Biochemist: What are we starting from, and how does it sit?

Structural biologist: The target is a bacterial SWIB domain-containing protein, and the binder is a 64-residue, four-helix minibinder. Every structure and outcome here is a model's prediction, plausible but untested by experiment.

Biochemist: The target sequence is MAKENSAFMKPLKVSPELAAIVGAGPMPRSEVVKKLWMYIKGDEYENDAGKKGSDLRKGPTLQDSKNKRNINADEALKKVFDGKAVVNMFEMTKLVSKHLS

The starting binder is QESEEAQEELVEQFLELLKSGNSKFLKDPKLLAAALINYLYFIDPGITDEEFERIFEALKKKLQ

Folding the sequences together gives this model.
């Protein structure tokens, strides 16, 4: 198994702001990111068994309709996004990392 | 083996997106790995650990 895969399975502490979205930690970064996308996609989320609908948030996707890589933050996500209303997914990578330890 | 060509295309698409506005990720391996996992779950939340490993190895090979 590659070392980077093991590092992403290491449980990390989750800040209170991020935990309101993905659940309390500790949990691996990979699980945090997976749950974050479950939350963002909402009703459009589909699990690997084909079941539609997120258990983490009911509602329309927070992905921007013109650019799916942009996220339109709700109030909970703004607390993770340093108050920003719109965040590109790669910028989200850096913002979320500040909430994991 | 047909998944190897798909993996290389995915890696190239990911790298093009990073180079177009997020090139700082290419300089930090931890940020690069984090950005890749984010991109993969954006595309397919059902990605397995094994698929991630293969794609990450393909990414590292491309950057050498």
């Amino acid at each position: 198994m590659a070392k980077e895969n093991s590092a992403f399975m290491k449980p990390l502490k989750v800040s209170p702001e991020l935990a309101a979205i993905v659940g309390a930690g500790p949990m691996p970064r990979s699980e945090v990111v997976k749950k974050l996308w479950m939350y963002i996609k909402g009703d459009e989320y589909e699990n690997d068994a084909g079941k539609k609908g997120s258990d983490l948030r009911k509602g329309p996707t927070l992905q921007d309709s013109k650019n799916k890589r942009n996220i339109n933050a709700d109030e909970a996500l703004k607390k993770v996004f340093d108050g920003k209303a719109v965040v590109n997914m790669f910028e989200m990578t850096k913002l979320v990392s500040k909430h994991l330890s | 083996q047909e998944s190897e060509e798909a993996q290389e295309e995915l890696v190239e698409q990911f790298l093009e997106l990073l180079k177009s506005g997020n090139s700082k990720f290419l300089k930090d391996p931890k940020l690069l790995a984090a950005a890749l996992i984010n991109y993969l779950y954006f595309i397919d939340p059902g990605i397995t650990d094994e698929e991630f490993e293969r794609i990450f190895e393909a990414l590292k090979k491309k950057l050498q």

Structural biologist: Binder helix 3 supplies most of the interface, with N38, Y41 and F42 around target W37. Binder F14, L17, L18, N22, F25 and A35 surround target F90, while helix 4 lies by the target's N-terminal end.

Biochemist: What does F42Y/E53F/K62I do?

Structural biologist: F42 sits against target W37, K68, R69 and M89, E53 touches target N5, and K62 has no lasting contact. The variant is predicted to bind better and becomes the reference. Y42 keeps most of those partners, F53 grazes target M9, and binder P45 gains target W37. Tyrosine may suit a partly polar site, but no single edit can take the credit.

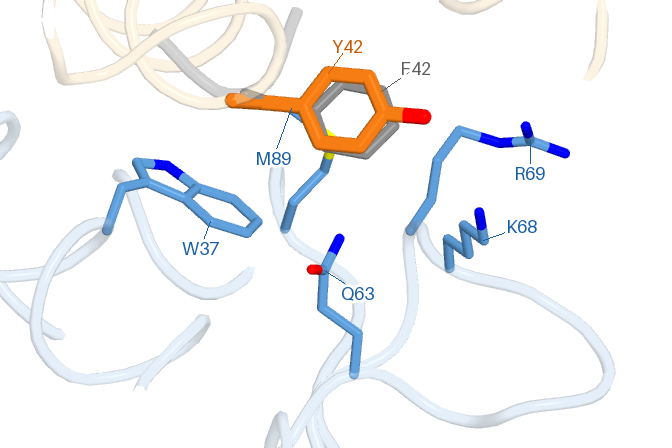
F42Y beside target W37, R69 and M89, with the old side chain gray, the new one orange and target residues blue. These views use one predicted model apiece and draw its polar contacts as dashes; a bond that most other predictions lack is treated as absent in the text.

Biochemist: And A33L/Y42L?

Structural biologist: A33 rests on target F8, and Y42 on target W37, R69 and M89. Predicted affinity is far lower, with no reliable placement of the binder. Leucine may be too bulky at 33, or a poor substitute for the ring at 42.

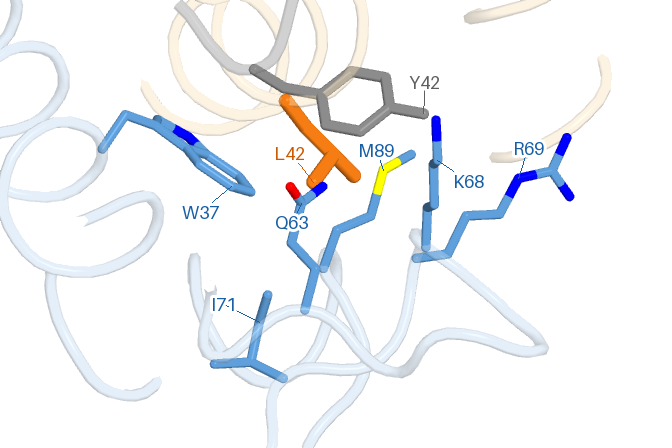
Y42L with target W37, R69 and M89.

Biochemist: What about L18Q/F52Y?

Structural biologist: L18 touches target F90, and F52 target S30. The pair is expected to hurt badly, leaving the docking uncertain. Both edits add polar groups where nonpolar packing may be needed.

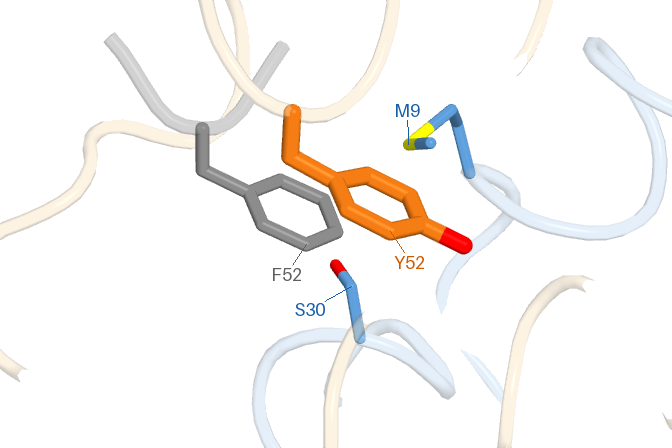
F52Y, overlaid on the reference pose, with target M9 and S30.

Biochemist: How does P45I/D49K fare?

Structural biologist: Loop residue P45 nestles against target W37, M38, K41 and Y45, and D49 forms a salt bridge with target K34. This is computed to be highly unfavorable, and no convincing complex emerges. Losing proline may loosen the loop, while the charge reversal could repel that lysine.

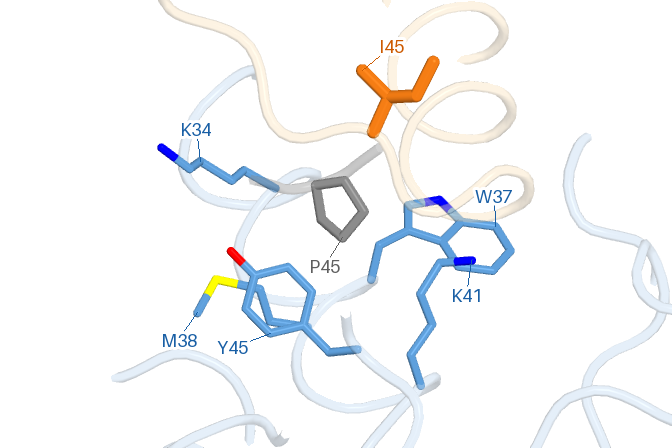
P45I, overlaid on the reference pose, with target W37, M38, K41 and Y45.

Biochemist: And K30H/N38F?

Structural biologist: K30 touches target E4. N38 hydrogen-bonds to target W37, T93 and the M89 backbone. The variant is predicted to be strongly deleterious, its binding mode unresolved. Phenylalanine cannot make asparagine's side-chain hydrogen bonds, a likely cost, though the histidine may contribute.

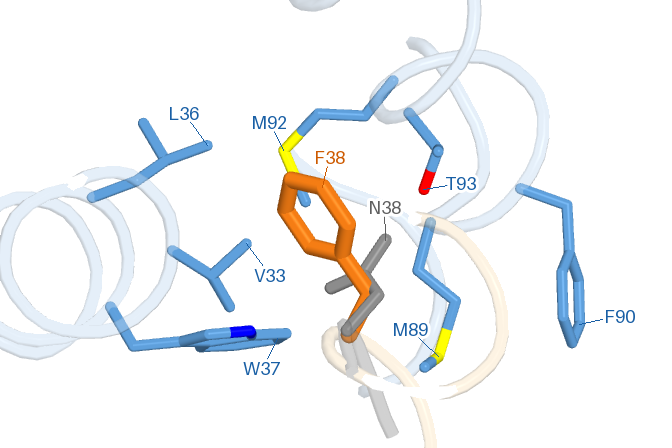
N38F among target W37, M89 and T93.

Biochemist: What happens with E4M/A34I?

Structural biologist: Binder E4 has no persistent partner, and A34 only brushes target F8 and T93. These edits are expected to help, and both join the reference. I34 now packs against target R29, although binder N38 loses target V33 and binder Y41 loses target S30. The larger side chain plausibly fills spare room, but M4, still off the interface, could matter too.

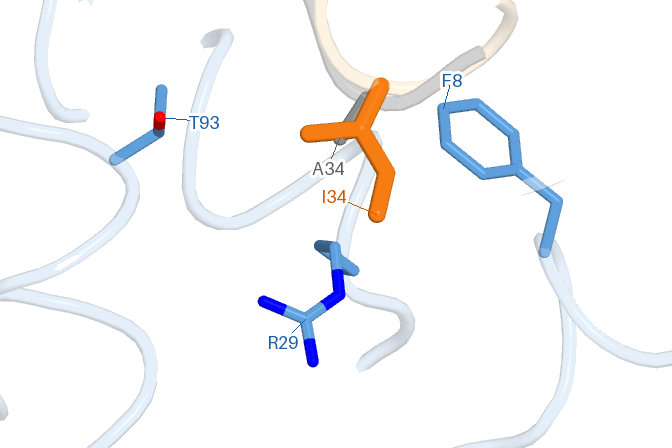
A34I with target F8, R29 and T93.

Biochemist: What about F25K/Y41W/F53M?

Structural biologist: F25 meets target F90, Y41 lies along target V33, K34 and W37, and F53 now touches target N5 and M9. The model predicts much worse binding and cannot settle on an arrangement. Lysine may disrupt the nonpolar cluster around target F90, or tryptophan may crowd its site.

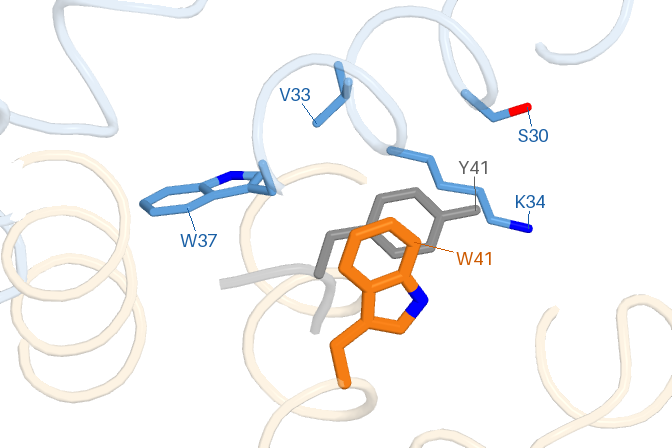
Y41W, overlaid on the reference pose, with target V33, K34 and W37.

Biochemist: And L17K/N38I/P45F?

Structural biologist: L17 leans on target R69, N38 bonds to target W37 and M89, and P45 occupies its niche by target Y45. Predicted affinity falls sharply, with no trustworthy pose. Possible causes are a positive charge beside arginine, lost hydrogen bonds and an altered loop.

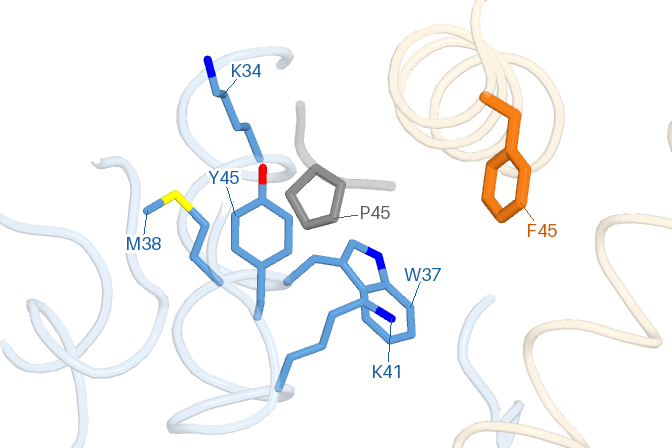
P45F, overlaid on the reference pose, with target W37, M38, K41 and Y45.

Biochemist: How about I34K/F52L?

Structural biologist: I34 contacts target R29, and F52 target F8. The combination is computed to be very unfavorable, and the binder finds no definite seat. Lysine would face a like charge, and leucine may cover target F8 less well.

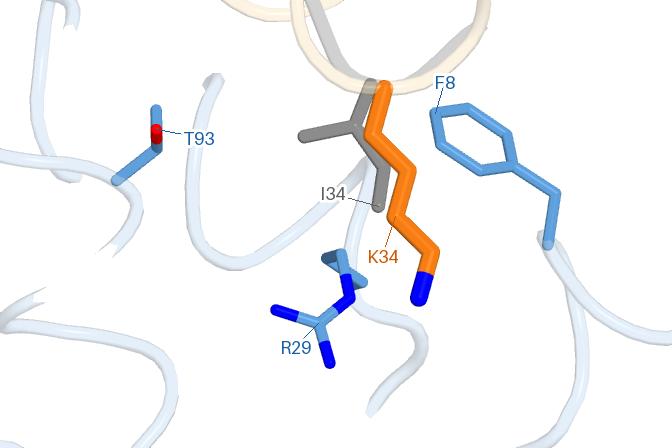
I34K, overlaid on the reference pose, with target F8, R29 and T93.

Biochemist: What does F52M/F53I do?

Structural biologist: Those rings touch target F8, N5 and M9. The variant is predicted to bind worse. The binder shifts: I53 reaches target F8 and M9, but M52 only skims target F8 and S30, and binder L17 and Y42 lose contacts. The rings may help hold the binder's orientation.

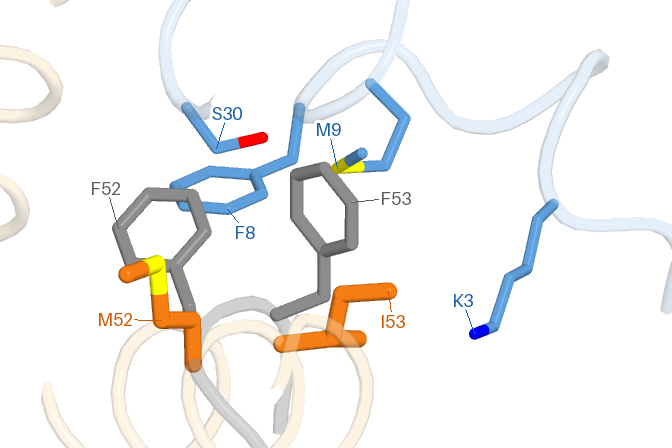
F52M/F53I with target F8, M9 and S30, the old binder overlaid on the new pose.

Biochemist: And I43F/F53Y?

Structural biologist: I43 hardly reaches target K41, while F53 lies on target N5 and M9. This is expected to hurt greatly, and the model is unsure where the binder goes. The contacts offer little explanation, though extra bulk might disturb the binder's own packing.

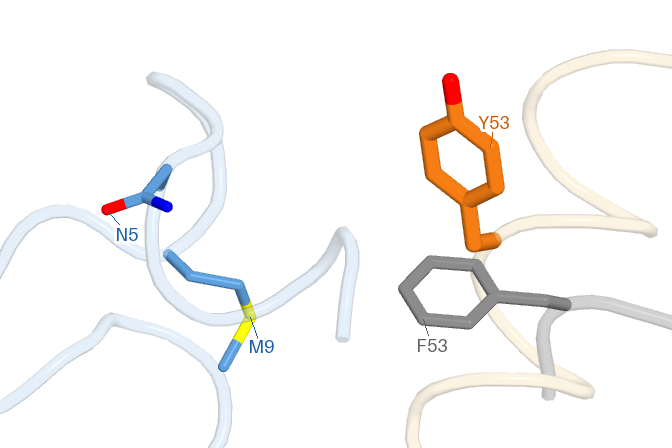
F53Y beside target N5 and M9.

Biochemist: What about E12S/A58V?

Structural biologist: Neither E12 nor A58 touches the target consistently. The pair is predicted to be beneficial and is carried into the reference. Both positions stay off the interface, while binder N38 regains target V33. The effect is presumably indirect, since the contacts hardly account for it.

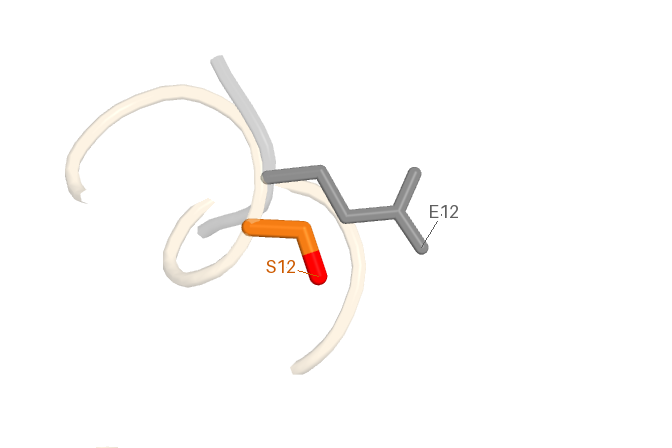
E12S, with no target residue near enough to draw.

Biochemist: How does N38D/F52E fare?

Structural biologist: N38 hydrogen-bonds to target W37 and the M89 backbone, and F52 rests on target F8. Predicted affinity is lower. D38 forms a salt bridge with target R29 and a hydrogen bond with target T93, and E52 pairs with target K3. However, the original hydrogen bonds go, and binder I34 loses target R29 and T93. The new charge pairs apparently do not compensate.

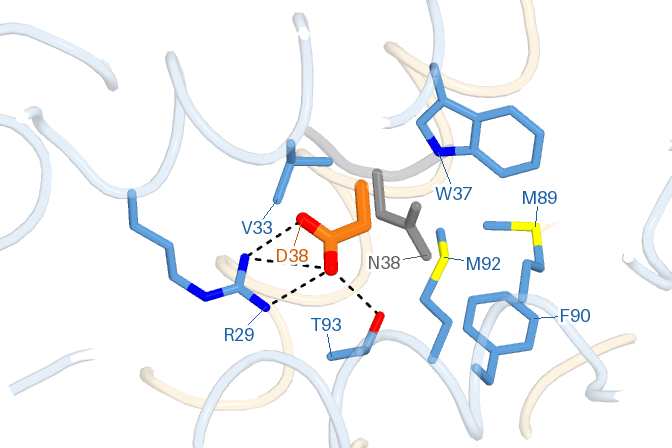
N38D with target R29, W37, M89 and T93.

Biochemist: And L17H/F56K?

Structural biologist: L17 spans target R69 and F90, whereas F56 now has no regular target partner. The edits are predicted to be severely deleterious, yielding no dependable complex. Histidine may be too polar there, or losing F56 may weaken the binder's fold.

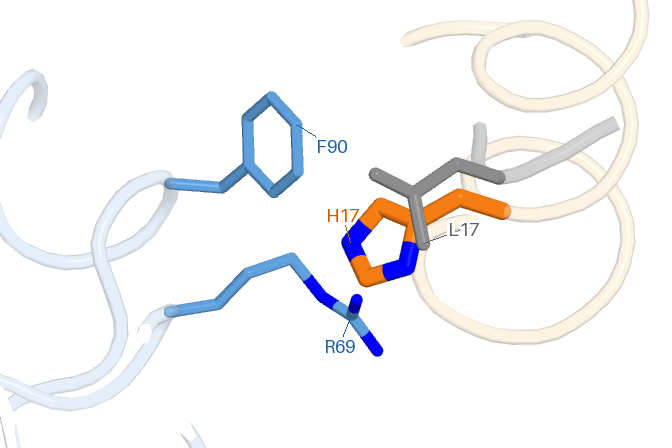
L17H, overlaid on the reference pose, with target R69 and F90.

Biochemist: What happens with N22Y/G46A?

Structural biologist: N22 touches target F90, and the G46 backbone hydrogen-bonds to target Y45. The result is computed to be unfavorable. Y22 adds a hydrogen bond to target N88, but A46 trades its bond for contact with target D48, and binder P45 loses target W37 and M38. The loop may need glycine's backbone freedom.

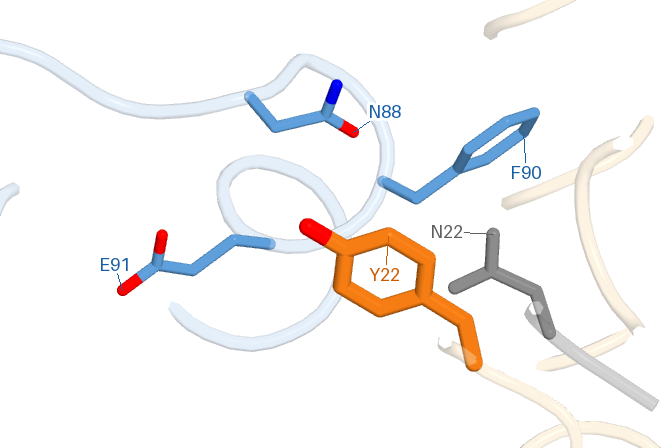
N22Y with target N88 and F90.

Biochemist: And I34A/N38D?

Structural biologist: I34 now packs against target F8, R29 and T93, with N38 bonded as before. This variant is predicted to bind far worse. A34 retains only target R29. D38 again pairs with that arginine but loses the bond to the target M89 backbone, probably because aspartate lacks asparagine's donor group. Binder P45 and G46 also lose contacts. Reduced packing at 34 may compound the cost.

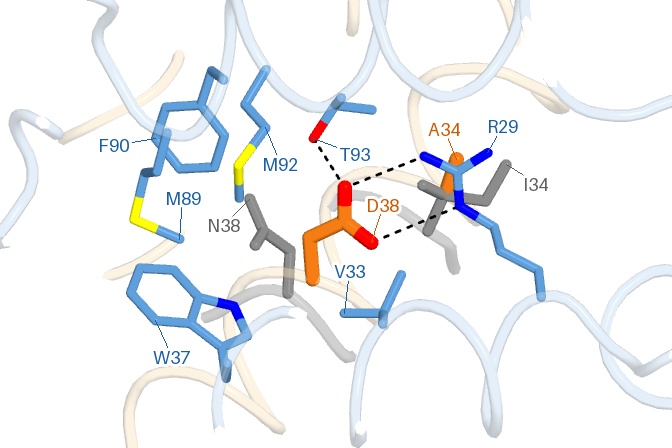
I34A/N38D with target R29, W37, M89 and T93.

Biochemist: Which design comes out best?

Structural biologist: The one carrying E4M/E12S/A34I/F42Y/E53F/A58V/K62I. It is predicted to bind far better than the start, with a confidently modelled interface.

Its sequence is QESMEAQEELVSQFLELLKSGNSKFLKDPKLLAIALINYLYYIDPGITDEEFFRIFEVLKKILQ

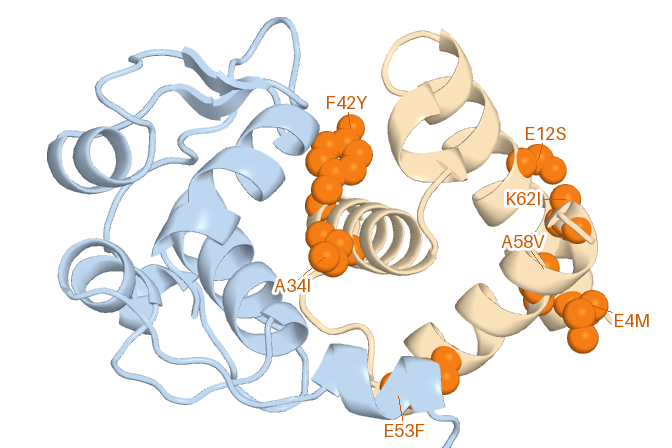
The final complex, with the target pale blue, the binder pale orange and side chains changed from the start as orange spheres.

Biochemist: So what does this target want from a binder?

Structural biologist: Edits always came in groups, so lessons about single positions are inferences. The predictions favor an asparagine at binder position 38, bonding to target W37 and the M89 backbone, with aromatic Y41 and Y42 nearby. They favor nonpolar L17, L18 and F25 around target F90, small A33 and larger I34 by target F8, and phenylalanines at 52 and 53 toward the target's N-terminal helix. Binder P45 and G46 suit the niche by target Y45.

They disfavor polar replacements around target F90, positive charges facing target R29, K34 or R69, changes to that proline-glycine loop, and trading the asparagine's hydrogen bonds for bulk or a salt bridge.